# Designing a nanobody against a DUF4142 domain-containing protein

Target sequence: MNRFAPLLLATSLGLLAACHSGMSNRDYLHENVASWNGTVSMVEQWTNGPNGESFHASLQDGKSMQQHRFGLKNAHKEIADRLVFVQQFTHGKDADALHQNLLDSLKSTEHMFAVMEQLAALPDGYSEEQVTPLLQTLDEAVTRMDEDMQTLSDAQDAFAKAHRIHLQTTG

Starting nanobody, numbered sequentially along the chain: EVKLVESGGGLVQPGGSLRLSCAASGSRLGLFNMGWYRQTPGKQRDLVADISISDRTKYGDSVKGRFTISRDNTKNTVYLQMNSLKPEDTAVYYCYGQFFFGEPYWGQGTQVTVSS

Backbone model:
Amino acid sequence: MNRFAPLLLATSLGLLAACHSGMSNRDYLHENVASWNGTVSMVEQWTNGPNGESFHASLQDGKSMQQHRFGLKNAHKEIADRLVFVQQFTHGKDADALHQNLLDSLKSTEHMFAVMEQLAALPDGYSEEQVTPLLQTLDEAVTRMDEDMQTLSDAQDAFAKAHRIHLQTTG
Amino acid sequence: EVKLVESGGGLVQPGGSLRLSCAASGSRLGLFNMGWYRQTPGKQRDLVADISISDRTKYGDSVKGRFTISRDNTKNTVYLQMNSLKPEDTAVYYCYGQFFFGEPYWGQGTQVTVSS
Repeated sequence: MNRFAPLLLATSLGLLAACHSGMSNRDYLHENVASWNGTVSMVEQWTNGPNGESFHASLQDGKSMQQHRFGLKNAHKEIADRLVFVQQFTHGKDADALHQNLLDSLKSTEHMFAVMEQLAALPDGYSEEQVTPLLQTLDEAVTRMDEDMQTLSDAQDAFAKAHRIHLQTTG
Repeated sequence: EVKLVESGGGLVQPGGSLRLSCAASGSRLGLFNMGWYRQTPGKQRDLVADISISDRTKYGDSVKGRFTISRDNTKNTVYLQMNSLKPEDTAVYYCYGQFFFGEPYWGQGTQVTVSS
């Protein structure tokens, strides 16, 4: 038996207590909200921000789609990495549904970026037959992401209310 | 340059019907979420009907069940069938198109007047 077993046990008890019982409802909600707010910022850059404006212009022009490949690959990877990170969160049973809502929102966001990345692979002069199925897929992905974002937002507010946790309103 | 032109407005009796058309040029409608909005003087434009590139439809509460949006991508045209018209439907009707989150395109509008 290791001479440091009591010290490792104390550290392990701290980690074991966190893994066994999960984060408190307050700590979990704050991590849940922080993880999602970072995701929203990236989505806005590719929808309402300069990246999104340039992407939409390329689609309308039917050319220069491939200029977006690097930026979209990076955005897709960042969301995928965030999904892996969030999957490791510990939480109590009261947060089971809220955690699933966060996972669903990250998955649908990752899917939207994956479809945008596929669009960015289109060569100049792509035909309408080439782009139309991808645009229909993107429309469905954006719709799903919007629905998941709303479900998550409502669940965060309800969880905060049910557990008397203050959420800072930023806008 | 994308251009949207509305037609089919006019004067109609209460309970009557009209069909509005919106023809697009400069781009293909199959790439746009399309809609119809209406405006009375001194008010903001209100959603009447919207149709996505996947043909999902959405309607304003006051027109649901009476109005139907559709499109024909082969004619590059979107339609608004308006049935059971009421005096409250009197407005300028605008065709609207948006390429995802891009800047919206608006038609010049067509007047619909439902006389009481």

Every structure and every effect on binding described here comes from computation, not from experiment.

## Trial 1: Positions 33 and 53

What happens to the starting nanobody, our reference, with N33->L in CDR1 and I53->T in CDR2?

Result: Predicted affinity falls. In the reference, N33 only grazes target D139, while I53 lies against target L135, Q136 and D139. Smaller, more polar threonine may cover that helical surface less well, but the variant cannot be placed reliably, and either swap could be responsible.

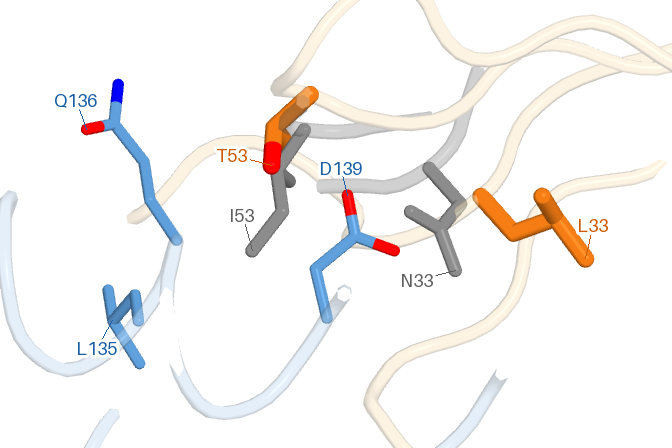
N33->L and I53->T near target L135, Q136 and D139, with old side chains gray, new ones orange and target residues blue. In every panel, a dashed line is a polar contact in that particular model; the description keeps to bonds found in a majority of the models.

## Trial 2: Position 29

Does L29->I, which moves a side-chain branch in CDR1, make a difference?

Result: Predicted affinity is essentially unchanged. Neither leucine nor isoleucine keeps a consistent contact with the target, so their difference in shape probably has little to act on. The reference stays.

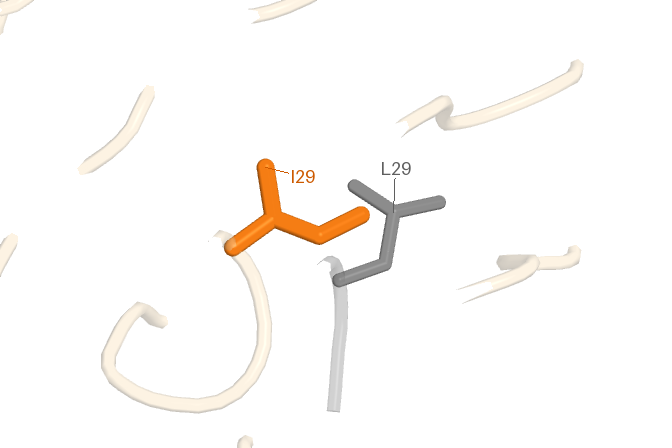
L29->I, with no target residue near enough to be drawn.

## Trial 3: Position 28

What about shortening a CDR1 side chain with R28->S?

Result: The swap is expected to leave affinity about the same, and is not kept. Binder R28 rests against target E128 and forms a salt bridge with it, which serine cannot do. The variant's pose is uncertain, but the outcome suggests that this charge pair is dispensable in the starting design.

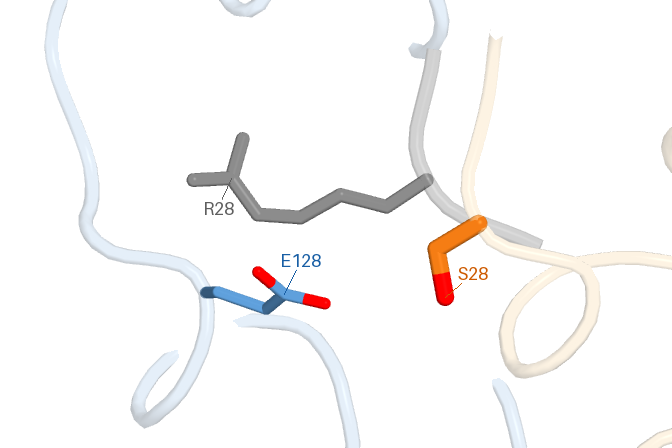
R28->S beside target E128.

## Trial 4: Position 102

How does CDR3 respond to a long, charged side chain, with G102->R?

Result: This swap is expected to enhance affinity, and the variant becomes the reference. Glycine offered only a backbone hydrogen bond to target H56. Arginine forms a salt bridge with target E53, lies against N48 and E53, and donates hydrogen bonds to the backbone of T47, N48 and G49. An acid beside available carbonyls suits its positive, donor-rich tip, which plausibly explains the gain.

The pose also shifts. Binder L31 gains target L59 and Q60, F100 trades target L135 for V142, F99 loses target Q60, and F101 loses target H56.

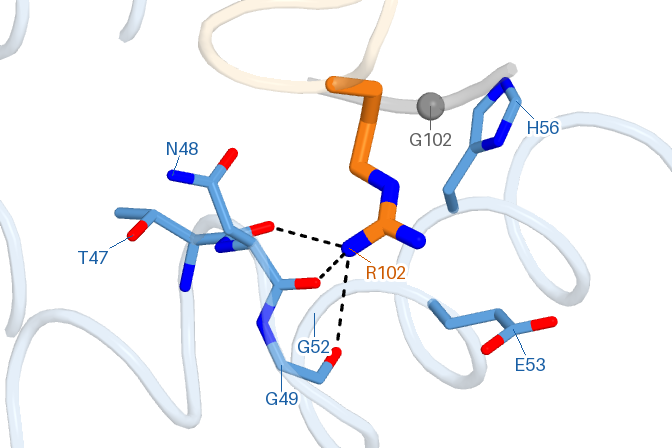
G102->R among target T47, N48, G49, G52, E53 and H56.

## Trial 5: Position 28

What if CDR1 keeps a long side chain but drops its charge, through R28->M?

Result: Predicted affinity falls. Methionine cannot make binder R28's salt bridge to target E128, and no dependable pose emerges. Yet serine also gave up the charge, with little effect. The bridge may matter more in the shifted pose, or methionine may simply fit badly.

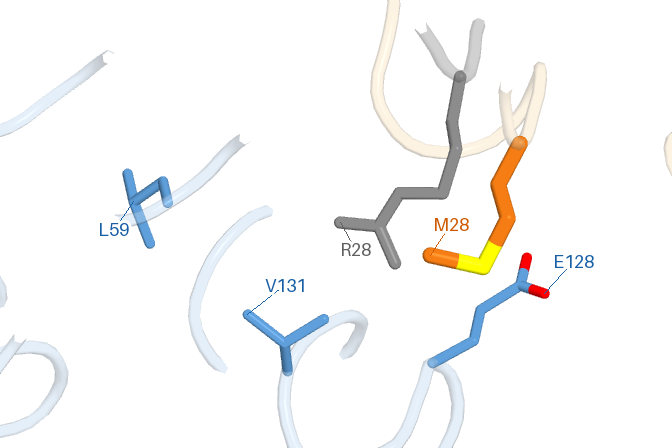
R28->M near target L59, E128 and V131.

## Trial 6: Positions 26 and 31

How do two CDR1 swaps, G26->R and L31->N, fare together?

Result: The pair is expected to reduce affinity. Binder G26 merely brushes target Q60, whereas L31 sits against target L59, Q60 and L135. Polar asparagine seems a poor partner for two leucines, though replacing glycine could also strain the loop. With the pose unresolved, we cannot separate the two.

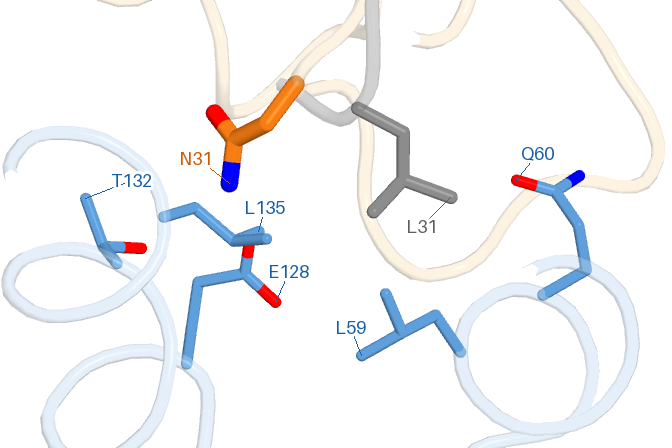
L31->N near target L59, Q60 and L135.

## Trial 7: Positions 52 and 102

What follows from S52->E in CDR2 combined with R102->G in CDR3?

Result: Predicted affinity falls sharply. Binder S52 hydrogen-bonds to target D139, and glutamate would put a negative charge beside that acid. Returning to glycine also removes the arginine that engaged target E53 and the backbone of T47 to G49. Both swaps probably cost something, although the variant has no trustworthy pose to show it.

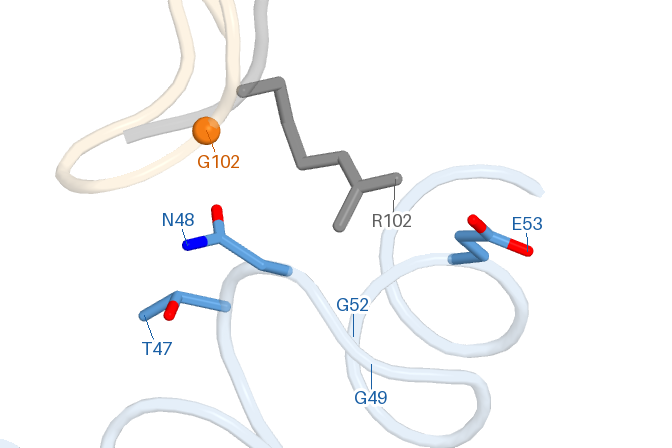
R102->G near target T47, N48, G49, G52 and E53.

## Trial 8: Position 54

Can one polar residue stand in for another in CDR2, with S54->N?

Result: The swap is expected to reduce affinity. Binder S54 hydrogen-bonds to target D139 through both backbone and side chain, and also to the backbone of target Q136. Asparagine can make hydrogen bonds too, but this network probably needs a short hydroxyl in just that place. The variant's own contacts remain uncertain.

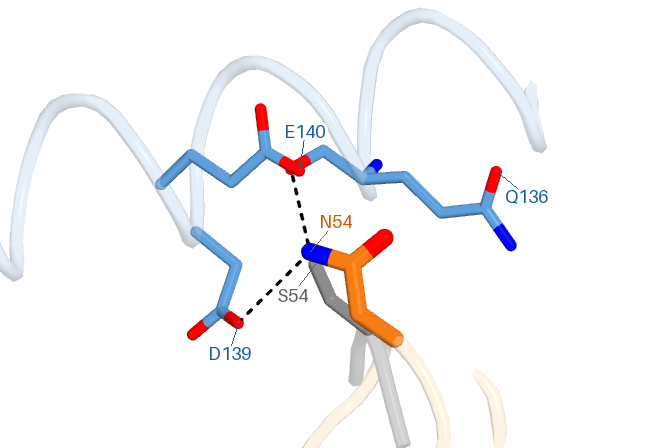
S54->N beside target Q136, D139 and E140.

## Trial 9: Positions 52 and 53

What do the neighbouring CDR2 swaps S52->N and I53->M do?

Result: There is a large fall in predicted affinity, and no reliable pose. The hydrogen bond from binder S52 to target D139 and the fit of I53 against target L135, Q136 and D139 are disturbed at once. Both replacements reach farther, perhaps too far for a loop so close to the helix, but neither is tested alone.

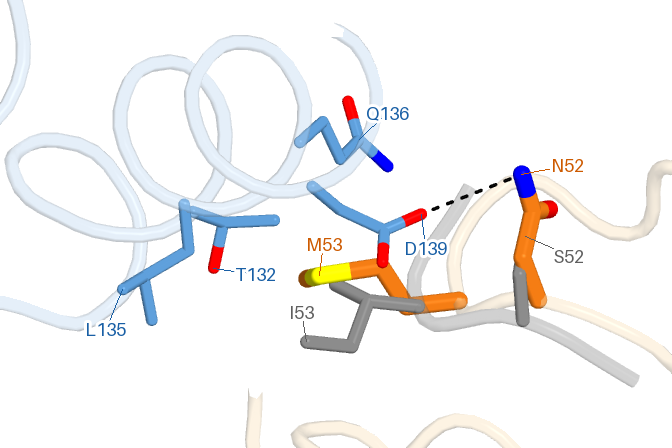
S52->N and I53->M near target T132, L135, Q136 and D139.

## Trial 10: Position 99

What comes of exchanging an aromatic ring for proline in CDR3, with F99->P?

Result: Predicted affinity rises, and this variant is the new reference. Phenylalanine lay against target H56 and L59, while proline only grazes H56. Binder R56 also loses target T143, and F101 loses target M145 and D146. These contacts do not explain the gain. One possibility is that proline, by restricting the backbone, holds CDR3 in a useful shape.

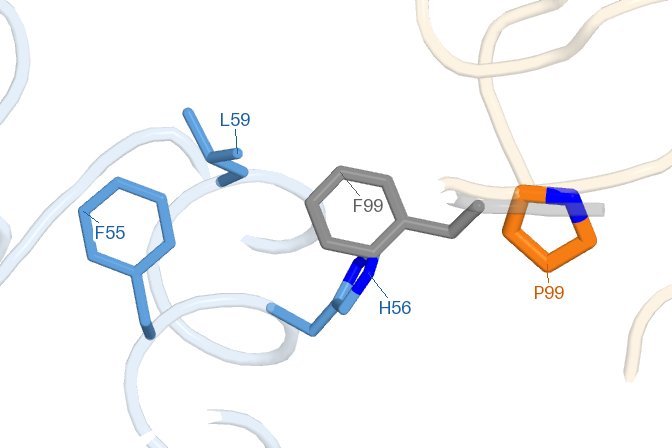
F99->P near target F55, H56 and L59.

## Trial 11: Positions 30 and 54

Where does G30->N in CDR1, paired with S54->I in CDR2, take us?

Result: Together they are expected to reduce affinity greatly. Binder G30 has only a glancing contact with target L135, but S54 touches target Q136 and hydrogen-bonds to D139. Isoleucine would set a bulky hydrocarbon against that acid, with no hydroxyl to offer. This fits trial 8, though the pose is uncertain and position 30 may contribute.

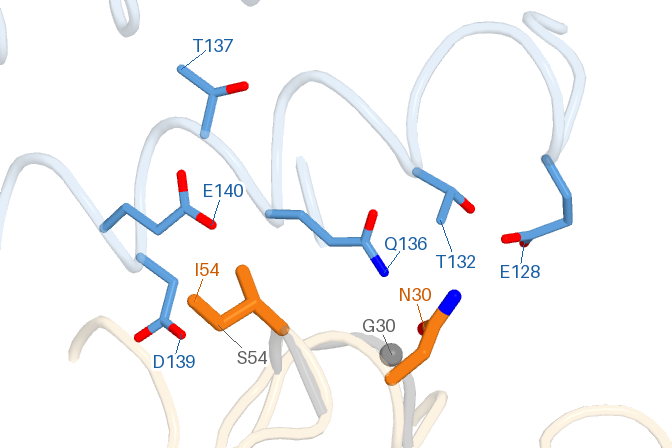
G30->N and S54->I laid onto the reference pose, near target E128, T132, Q136, D139 and E140.

## Trial 12: Positions 55 and 102

What is the effect of D55->L in CDR2 together with R102->Y in CDR3?

Result: Predicted affinity falls. Binder D55 skims target Q136, and leucine finds no lasting partner. R102 now lies against target E53 and H56; tyrosine keeps only E53, while binder F101 picks up target M116. Losing the positive charge near E53 is a plausible cause, although the swap at 55 may share the cost.

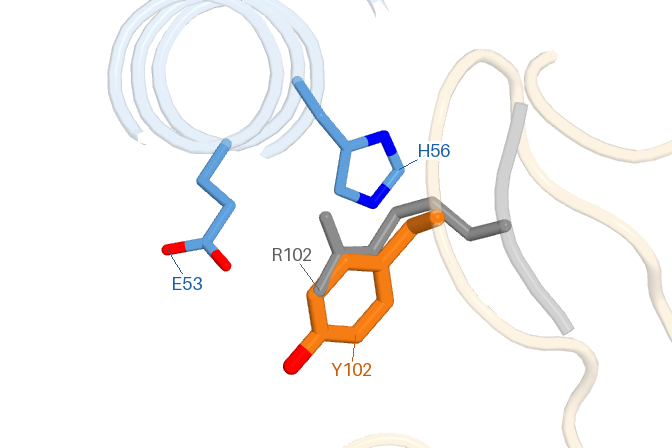
R102->Y beside target E53 and H56.

## Trial 13: Positions 33 and 52

Do N33->S in CDR1 and S52->Q in CDR2, both polar for polar, matter?

Result: They are expected to reduce affinity. Binder position 33 loses its faint contact with target D139, and the hydrogen bond from S52 to that acid dwindles to a light touch from glutamine. The lost bond is the likelier cause. Every longer residue tried at 52 has accompanied a predicted loss, though always alongside another swap.

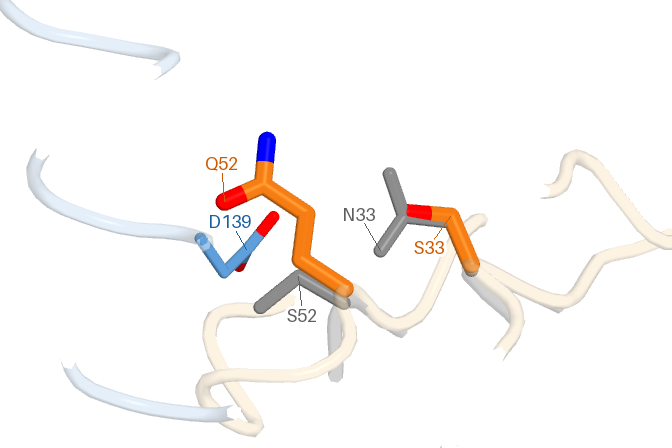
N33->S and S52->Q around target D139.

## Trial 14: Position 31

What does a larger hydrophobic residue do in CDR1, with L31->W?

Result: Predicted affinity falls. Tryptophan keeps leucine's contacts with target Q60 and L135 and adds Y126 and V131, but gives up L59. Binder R28 loses a hydrogen bond to the backbone of target L59, F100 trades target V142 for L135, and R56 regains target T143. The large ring may unsettle its neighbours by more than its extra reach repays.

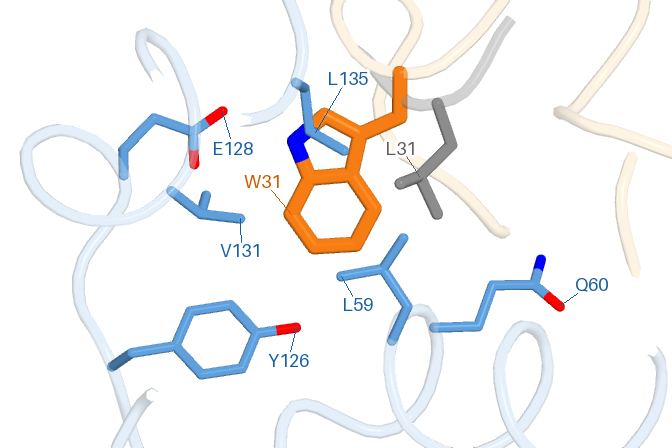
L31->W among target L59, Q60, Y126, V131 and L135.

## Trial 15: Positions 29 and 30

How does L29->I behave when G30->P accompanies it in CDR1?

Result: The pair is expected to enhance affinity, and both swaps enter the reference. The pose shifts, and binder position 29, previously without a regular partner, now nestles against target L59, Q60 and L135. P30 only skims target E128, T132 and L135, much as glycine skimmed L135.

Binder S27 gains a hydrogen bond to target Q60, F32 meets target L135, and L31 leaves target L59. R28 moves against target Q60, giving up its E128 salt bridge and its bond to the L59 backbone. Proline may reshape the loop so that isoleucine reaches the hydrophobic patch. However, L29->I was tried alone only on an earlier reference and G30->P never was, so the credit stays with the pair.

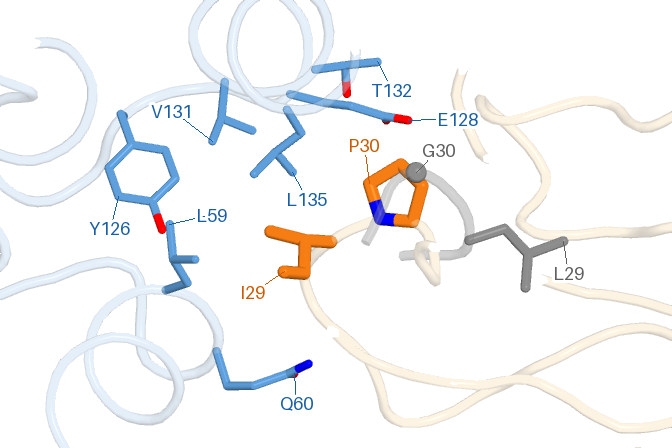
L29->I and G30->P near target L59, Q60, E128, T132 and L135, with the old binder laid onto the new pose.

## Trial 16: Position 28

What happens in this CDR1 with R28->Y?

Result: Predicted affinity falls. Binder R28 runs along target Q60, D61 and G62, whereas tyrosine makes only slight contact with L59 and Q60. Binder F100 also exchanges target V142 for F55. A flexible, positive side chain may follow this acid-bearing stretch better than a rigid ring.

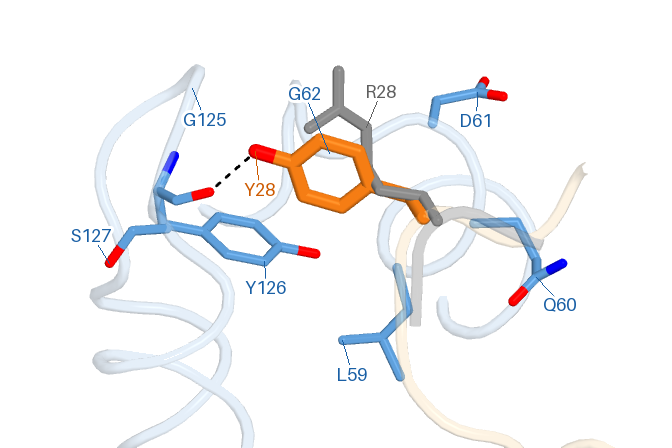
R28->Y near target L59, Q60, D61 and G62.

## Trial 17: Positions 54 and 103

What do two glycines bring, through S54->G in CDR2 and E103->G in CDR3?

Result: The swaps are expected to reduce affinity greatly. Binder G54 keeps the backbone hydrogen bond to target D139 but loses serine's side-chain bond and its contacts with Q136 and E140. Binder P30 settles against target E128, and R56 against target E140. Position 103 has no stable target contact either way. The missing hydroxyl is the evident suspect, though the glycines could also loosen their loops.

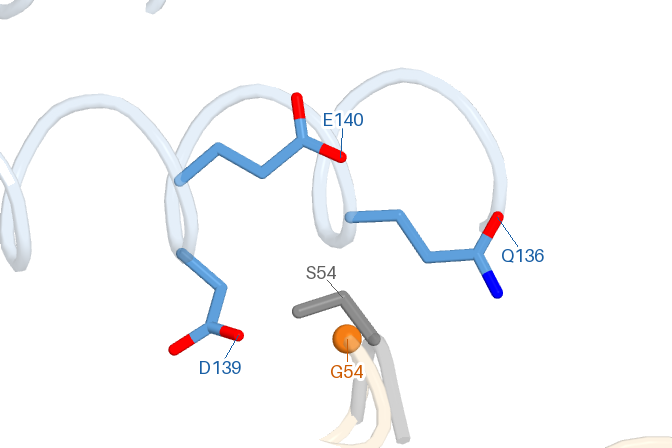
S54->G beside target Q136, D139 and E140.

## The final design

The best design is the reference from trial 15, carrying L29->I, G30->P, F99->P and G102->R. Its predicted affinity is far above that of the start, and its modelled interface is moderately confident.

Final sequence: EVKLVESGGGLVQPGGSLRLSCAASGSRIPLFNMGWYRQTPGKQRDLVADISISDRTKYGDSVKGRFTISRDNTKNTVYLQMNSLKPEDTAVYYCYGQPFFREPYWGQGTQVTVSS

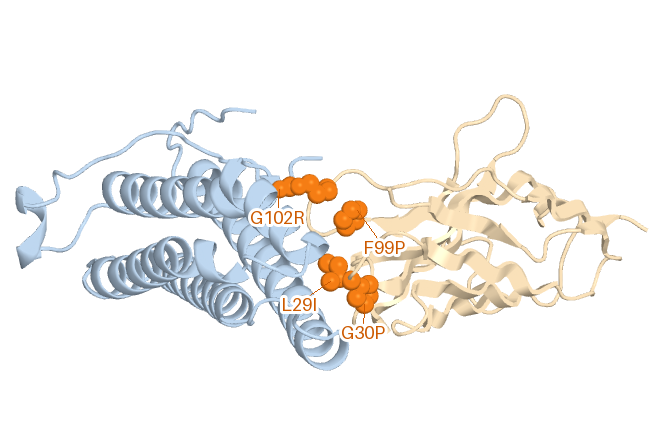
The whole final complex, with the target pale blue, the binder pale orange and side chains that differ from the start as orange spheres.

## What does this target want from a binder?

Around target D139, the predictions favor small hydrogen-bond donors: serine at binder positions 52 and 54, with I53 against the helix and R56 bridging to D139 and bonding to T143. Near target E53, H56 and the T47 backbone, they favor arginine at 102.

Hydrophobic side chains carry much of the rest. Binder I29 and F32 meet target L135, with I29 also reaching L59; F100 covers target L138 and V142; and F101 covers target T47 and V142. Binder S27 and R28 attend to target Q60. Proline is favored at 99 and, together with I29, at 30, possibly for loop shape.

The predictions argue against replacing either CDR2 serine, against tryptophan at 31, and against methionine or tyrosine at 28. Replacing I53 or R102 also looks unfavorable, though that evidence, like that for S52, comes from paired swaps.